# Fitting a nanobody to the N-glycosidase YbiA

This site on the bacterial N-glycosidase YbiA poses a mixed chemical problem. Its helices carry many acidic side chains, interspersed with aromatic, aliphatic and basic ones. A binder has to cover the nonpolar surface while compensating any charges it takes out of water.

Target sequence: MSNTISYFKGNYRWLSNFERCQIYYNGVMYQCVESAYQAQKTVNEKVRWIFSNLDGREAKALGQEIHVRNDWEEVKLDVMHDLIWIKFNIPRFKQLLLATGDMEIIEGNYWGDTFWGVYRGTGENHLGKIIMDIREEIVEETKVKEDA

Starting nanobody: QVQLQESGGGLVQAGGSLRLSCAASGRTKFIKVTGWFRQAPGKEREFVAAIQNRVGEAKYVDSVKGRFTISRDNSKNTVYLEMNSLKPEDTAVYYCGANNQVGIPLDEPETYEYWGQGTQVTVSS

Folding the sequences together gives this model.
């Protein structure tokens, strides 16, 4: 029997990158993962500070307007991984994530994103994969610290 | 447990160059950030540079920007500090530190969990 989270809404809204949480990254405090993620599309610190005042929707919109760093396609998965790590080390979110046990986590969507999520049964689900990897990493880190 | 070993220090004339290495061993898969700090006699340990191990993005204290470069060799669990155009003011014991978190201030030594023993850099005039 497979238990699968298919969409980040309702009881699973807390999995969304748009969920409000304090993300301190590279010297700036962001309102959510999405705002932090969009800000990393540039290396310009002044532009990154602008994103600190934006919610996820506003940040996504601005992220489409800025000049994207040349290496973005090479680093975006790593950036997302670090940001999701920060989020799920916040006690409330860590507790929620660990409570999912070994459930499959899929970022289903209705807007056609097949890179980060799954649309109509198709997609790479990179966000879901990162979240599940971090769930496992947190479990392993906890065991290492207890054994020490 | 993580062990950090600095190397590459020494005596150099002003204007010269050195490359410091920070080799990590043990349970290194949990290291998210590596930083370089330095401490001159009678002074507090001060931030020099840090690198995010996964993303590769670096931060520097203003006084070393343009002269120092931090980098990471993914295959060797080693972080380097290339120091060019060295000045007598750069004289200090250089320490590398490591942290399993990335969402905390990189320039504060109290946030780093693991430390090496330090390597002496002396810049003569």
């Amino acid at each position: 029997m497979s238990n699968t989270i298919s969409y980040f809404k309702g009881n699973y809204r807390w999995l969304s990158n748009f969920e409000r949480c304090q993300i301190y990254y590279n010297g700036v405090m962001y309102q959510c993962v999405e705002s932090a993620y969009q800000a990393q599309k540039t290396v310009n610190e002044k532009v990154r500070w602008i994103f600190s005042n934006l919610d996820g929707r506003e940040a996504k919109a601005l992220g489409q307007e800025i000049h994207v760093r040349n290496d973005w396609e090479e680093v975006k998965l790593d950036v997302m991984h670090d940001l999701i790590w920060i989020k799920f080390n916040i006690p409330r979110f860590k507790q929620l994530l660990l409570a999912t046990g070994d459930m499959e986590i899929i970022e289903g969507n209705y807007w056609g994103d097949t890179f980060w999520g799954v649309y109509r049964g198709t997609g790479e689900n990179h966000l879901g994969k990162i979240i599940m990897d971090i769930r496992e990493e947190i479990v392993e880190e906890t065991k290492v610290k207890e054994d020490a | 447990q993580v062990q950090l070993q600095e190397s590459g220090g020494g005596l150099v004339q002003a204007g010269g160059s050195l490359r410091l290495s920070c080799a990590a061993s043990g349970r290194t898969k949990f290291i998210k950030v590596t930083g370089w700090f330095r401490q001159a006699p009678g002074k507090e340990r001060e931030f020099v540079a840090a690198i995010q191990n996964r993303v590769g993005e670096a931060k520097y204290v203003d006084s070393v920007k343009g002269r120092f470069t931090i980098s990471r060799d993914n295959s060797k669990n080693t972080v380097y500090l290339e120091m060019n155009s060295l000045k007598p003011e750069d004289t200090a014991v250089y320490y590398c530190g490591a942290n399993n978190q990335v969402g905390i201030p990189l320039d504060e030594p109290e946030t780093y969990e693991y430390w090496g023993q330090g390597t002496q850099v002396t810049v003569s005039s």

All structures and outcomes here are computed, and none is measured in an experiment. Numbering runs sequentially along each chain and follows no antibody scheme. Each design makes replacements in the template, the best nanobody so far.

## The CDR1 and CDR2 contacts

Does Arg27Leu + Val55Pro gain or lose affinity relative to the starting template?

Prediction: It loses a great deal, and the template stays. In the template, CDR1 Arg27 rests against target Val144, and CDR2 Val55 against target Asp78 and Val79. The new design cannot be placed reliably, so contacts offer no explanation, though proline may distort CDR2.

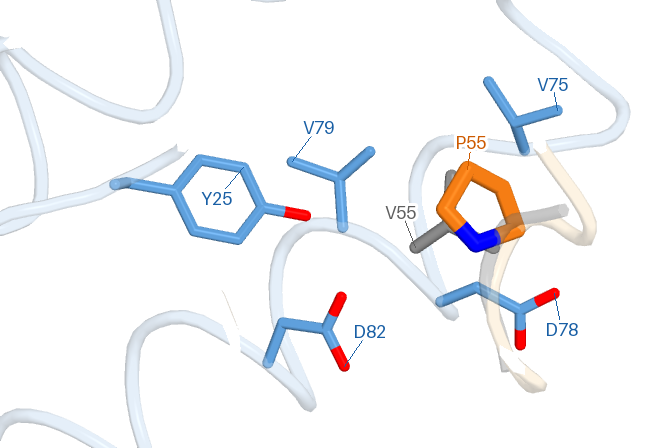
Val55Pro near target Asp78 and Val79, with the old side chain gray, the new one orange and target residues blue. In every panel, a dashed line is a polar contact in that particular model; some don't hold up in repeat predictions, and the text doesn't count them.

Will Lys32Gln + Glu57Asp let the binder engage the target more strongly?

Prediction: No, less strongly, so neither replacement is kept. Binder Lys32 lies against target Trp85 and forms a salt bridge with Glu137, whereas neutral glutamine only grazes the surface. Binder Glu57 pairs with target Arg48 and Arg69, but the shorter aspartate reaches only Arg69. Lost charge pairs probably contribute, as may the hydrogen bonds lost by binder Asn100.

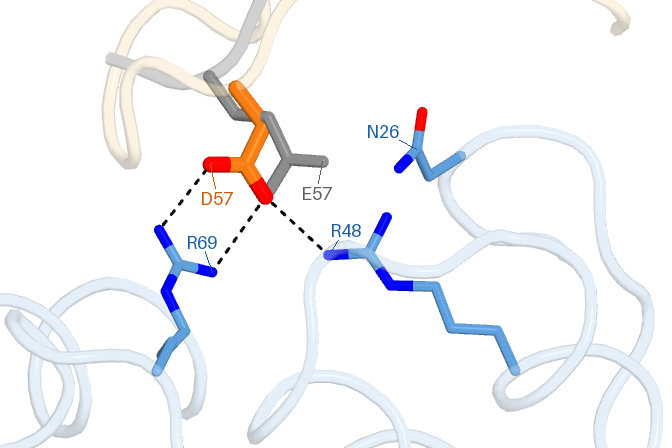
Glu57Asp beside target Asn26, Arg48 and Arg69.

## The Glu137 helix and the surface around Trp85

Is Lys29Arg + Ile104Leu a help, a hindrance or neither for binding?

Prediction: A help, and this design becomes the template. Binder Lys29 pairs with target Glu140 alone, while arginine's broad guanidinium group also engages Asp133 and Glu137. In CDR3, either residue at 104 only brushes target Tyr24, although neighbouring Gly103 gains a backbone hydrogen bond to target Asn26. Either change could contribute.

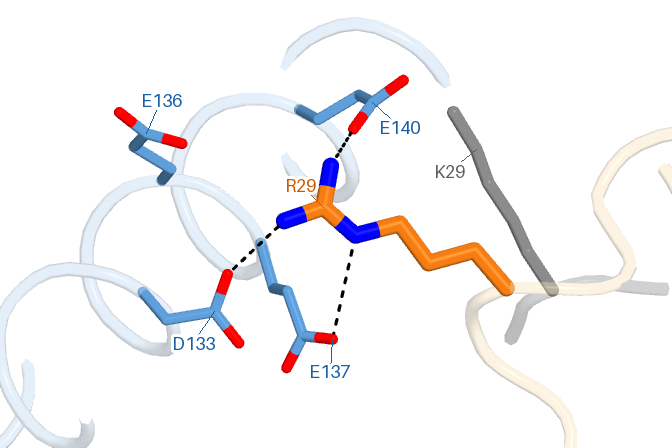
Lys29Arg with target Asp133, Glu137 and Glu140.

Is Arg29His + Gly103Tyr worse at binding than the template?

Prediction: Yes, far worse, and it is set aside. Histidine, shorter and mostly neutral, keeps none of the salt bridges of binder Arg29. Tyrosine at 103 meets target Ile86, but the backbone bond to target Asn26 disappears. Lost charge and a reshaped CDR3 are both plausible causes.

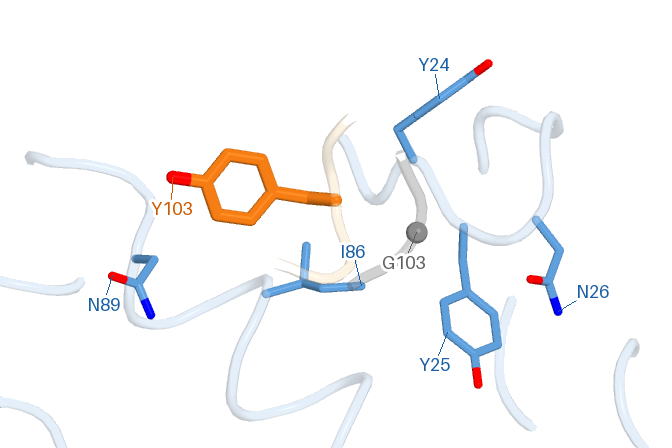
Gly103Tyr among target Tyr24, Asn26 and Ile86.

Would leaving out Phe30His + Asn100Thr + Gly103Leu mean missing a better binder?

Prediction: No, binding declines sharply, and the template stands. There, binder Phe30 leans on target Glu140, Asn100 has a backbone hydrogen bond with target Trp85, and Gly103 has one with target Asn26. No dependable arrangement emerges for the new complex, so the responsible replacement is unknown.

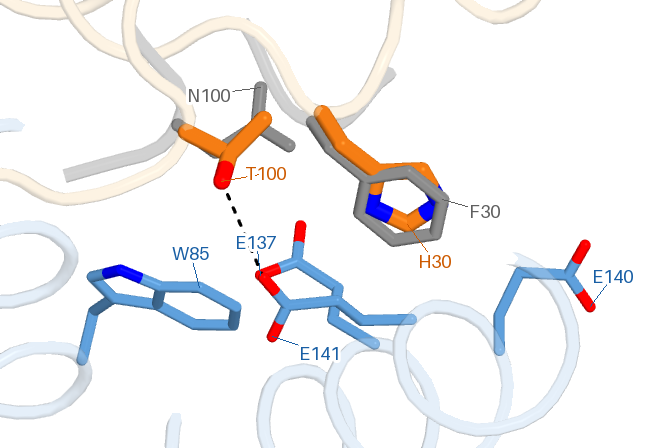
Phe30His + Asn100Thr near target Trp85, Glu140 and Glu141.

Is Lys32Arg + Val55Thr a gain, a loss or a wash?

Prediction: A gain, and both are carried forward. Binder Arg32 keeps lysine's contacts with target Trp85 and Glu137, and Thr55 keeps valine's with target Asp78 and Val79. Binder Gln101 adds a hydrogen bond to Trp85, while binder Gly103 loses its bond to Asn26. Flat guanidinium may suit the indole ring better, and threonine offers valine's shape with a hydroxyl suited to acidic surroundings.

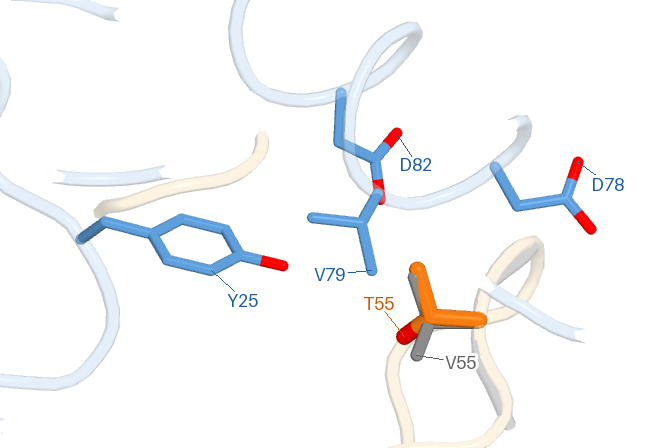
Val55Thr beside target Asp78, Val79 and Asp82.

Does Phe30Ser + Glu108Leu gain or lose affinity compared with the template?

Prediction: It gains affinity and becomes the template. Binder Phe30 touches target Glu140, whereas serine only skims Glu137. Position 108 in CDR3 has no lasting target contact before or after. The contacts do not explain the gain, though shedding a negative charge may help near an acidic target.

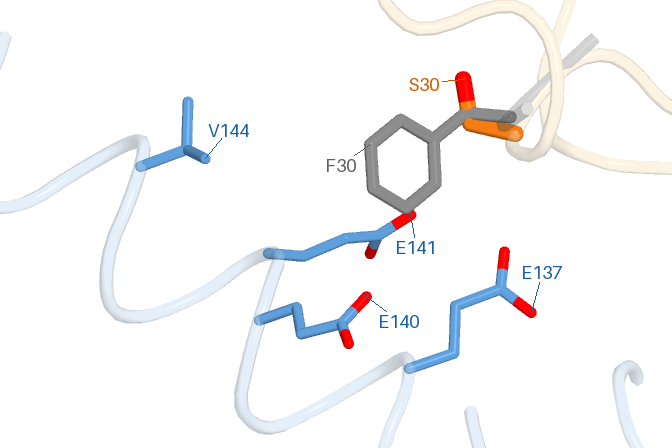
Phe30Ser facing target Glu137, Glu140 and Glu141.

## The Asp78 and Asp82 patch

Will Ser30Thr + Arg54Ser + Gly103Tyr make the binder hold the target more strongly?

Prediction: No, much less strongly, and none is kept. Binder Arg54 lies along target Asp78, His81 and Asp82, forming a salt bridge with Asp78. Serine hydrogen-bonds to Asp82 but lacks the charge and reach, and adjacent Thr55 loses its packing. New contacts from Thr30 to target Glu137 and Tyr103 to target Ile86 apparently cannot compensate.

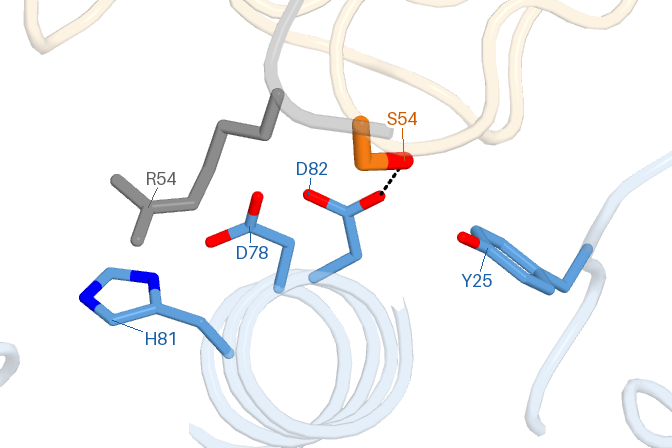
Arg54Ser with target Asp78, His81 and Asp82.

What is the verdict on Arg54Ile + Leu104Ile: help, hindrance or neither?

Prediction: A major hindrance, leaving the template unchanged. The binding geometry is too uncertain to read new contacts. Binder position 104, only marginally in touch with target Tyr24, simply regains its original residue. Suspicion therefore falls on position 54, where a hydrocarbon replaces the charged partner of target Asp78.

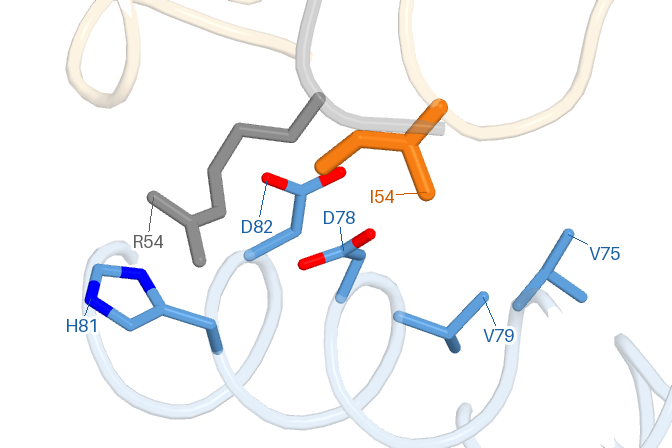
Arg54Ile near target Asp78, Val79, His81 and Asp82.

Does Arg54His + Pro105Ala bind worse than the template?

Prediction: Yes, far worse, so the template remains. Like serine, histidine at 54 touches target Asp78 and hydrogen-bonds to Asp82 without forming a salt bridge. Alanine in CDR3 also gives up proline's contact with target Tyr24. A hydrogen bond seems a poor substitute for arginine's charge, although that replacement is not tested alone.

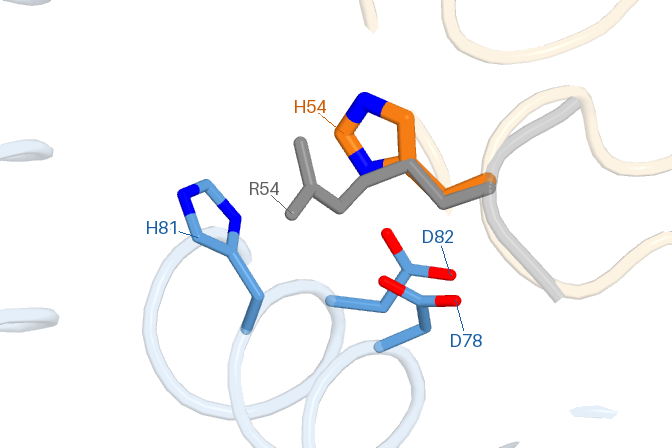
Arg54His beside target Asp78, His81 and Asp82.

## The Tyr25 strand and its neighbours

Would skipping Arg32Pro + Gln52Ile mean overlooking a better binder?

Prediction: No, binding declines, and both are discarded. Proline loses the hold of binder Arg32 on target Trp85 and Glu137. In CDR2, Gln52 hydrogen-bonds to target Tyr25 and Asn26, which isoleucine scarcely reaches. Binder Asn100 also loses its hydrogen bonds, suggesting that the disturbance spreads to CDR3.

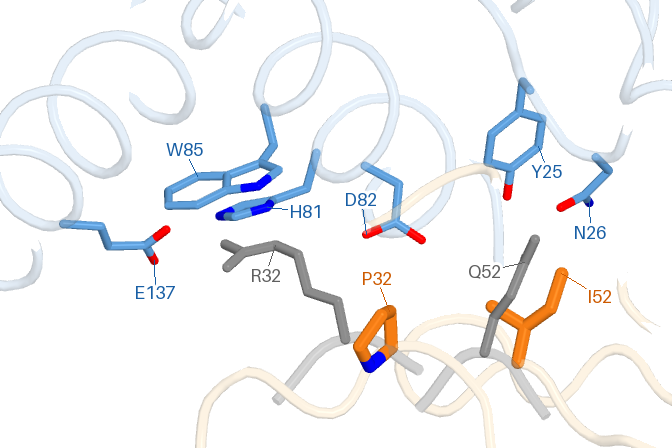
Arg32Pro + Gln52Ile with target Tyr25, Asn26, Trp85 and Glu137.

How does Gln52Leu + Pro105Glu + Thr111Asn come out: gain, loss or wash?

Prediction: A gain, and all three enter the template. Binder Leu52 gives up glutamine's hydrogen bonds but stays against target Tyr25, so nonpolar contact appears sufficient there. Glu105 preserves proline's packing with target Tyr24 and adds a hydrogen bond to it. Binder Asn100 now also lies against target Trp85, while position 111 still makes no stable contact. The credit cannot be divided.

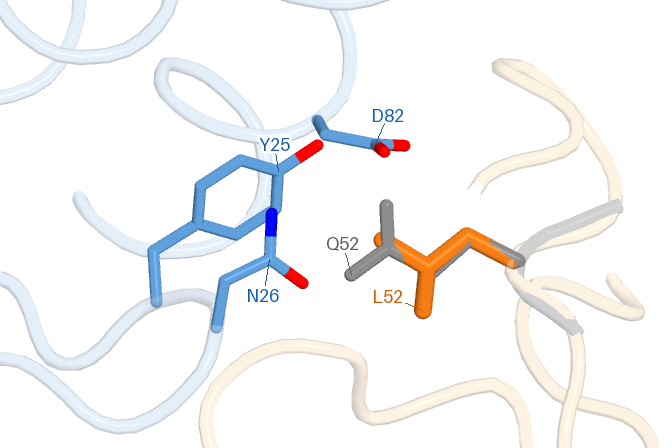
Gln52Leu beside target Tyr25, Asn26 and Asp82.

Is affinity gained or lost with Arg32Ile + Thr55Ser?

Prediction: Lost, by a wide margin, and the template stays. Isoleucine at 32 still meets target Trp85 but cannot pair with Glu137, which binder Arg27 picks up. Serine lacks threonine's methyl group and leaves target Asp78 and Val79, merely grazing Tyr25. Both the charge at 32 and the branched shape at 55 may matter.

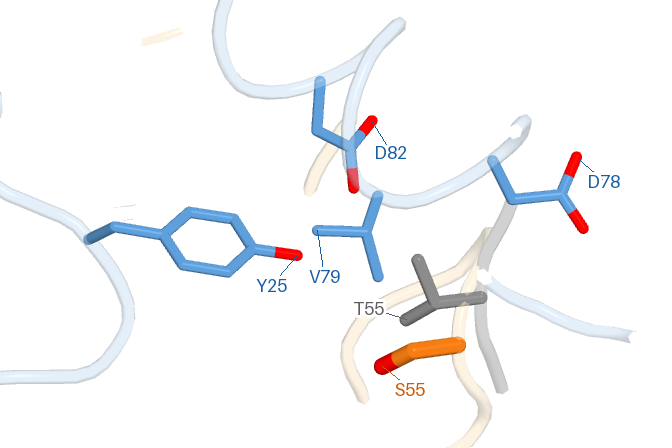
Thr55Ser near target Tyr25, Asp78 and Val79.

Will Arg27Asp + Leu52Gly + Arg54Leu let the binder engage more strongly?

Prediction: No, far less strongly, and none is adopted. In the template, Arg27 pairs with target Glu140, Leu52 covers target Tyr25, and Arg54 pairs with target Asp78. The design has no trustworthy modelled position, but removing two positive charges and adding a negative one plausibly disfavors this acidic site.

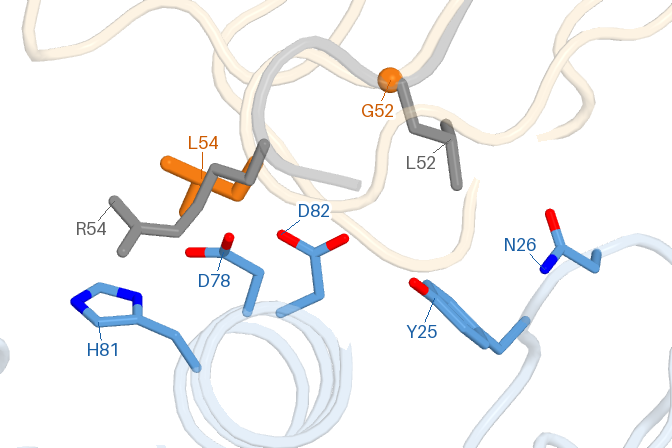
Leu52Gly + Arg54Leu laid onto the template's pose, near target Tyr25, Asp78 and Asp82.

Would you call Thr55His + Gly103Pro a help, a hindrance or neither?

Prediction: A large hindrance, so it is not kept. Histidine retains threonine's contacts, reaches target Val75 and hydrogen-bonds to Tyr25. With proline, the faint contacts of position 103 shift from target Tyr24 and Ile86 to Asn26 and Gly27. Despite other new contacts, binder Leu52, Asn100 and Val102 lose packing with target Tyr25, Trp85 and Asp82, respectively. Extra bulk or a stiffer loop may displace them.

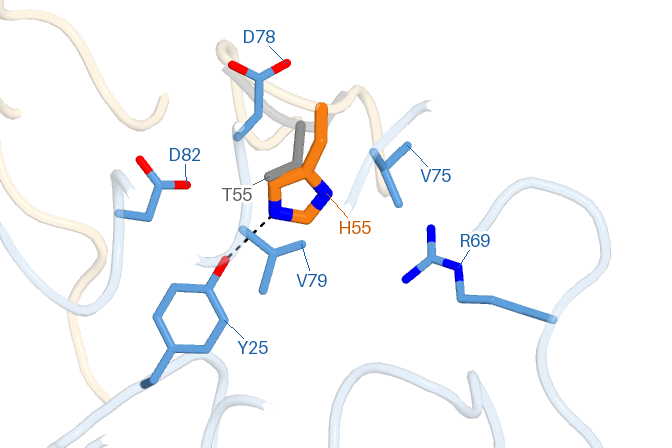
Thr55His among target Tyr25, Val75, Asp78 and Val79.

## The whole interface

The best design combines Lys29Arg + Phe30Ser + Lys32Arg + Gln52Leu + Val55Thr + Ile104Leu + Pro105Glu + Glu108Leu + Thr111Asn. It is predicted to bind far better than the start, with a confidently modelled interface.

Final sequence: QVQLQESGGGLVQAGGSLRLSCAASGRTRSIRVTGWFRQAPGKEREFVAAILNRTGEAKYVDSVKGRFTISRDNSKNTVYLEMNSLKPEDTAVYYCGANNQVGLELDLPENYEYWGQGTQVTVSS

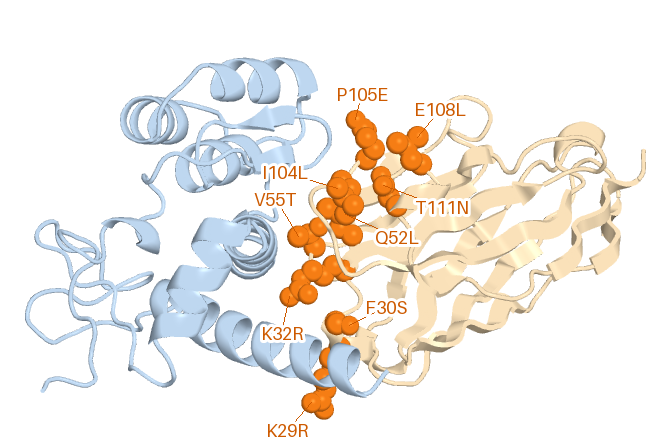
The final complex, with the target pale blue, the binder pale orange and side chains that differ from the start as orange spheres.

The predictions favor long, positive side chains facing the acidic helices: binder Arg32 at target Trp85 and Glu137, Arg54 at target Asp78, and Arg27 at target Glu140. Binder Arg29 arrives in an improved design, though its salt bridges do not persist in the final model. The target's basic Arg48 and Arg69 appear to need glutamate's reach at binder position 57.

Around these charges, the favored binder has a small branched residue at 55, leucine at 52 against target Tyr25, and glutamate at 105 against target Tyr24. Its Asn100 meets target Trp85 and Glu141, and its Val102 covers target Tyr25, Asp82 and Ile86.

Because every replacement comes with others, the cautions are inferences. The predictions favor keeping the positive charges at binder positions 32 and 54, avoiding proline or a change of size at 55, and leaving Gly103 free of bulky or rigid substitutes.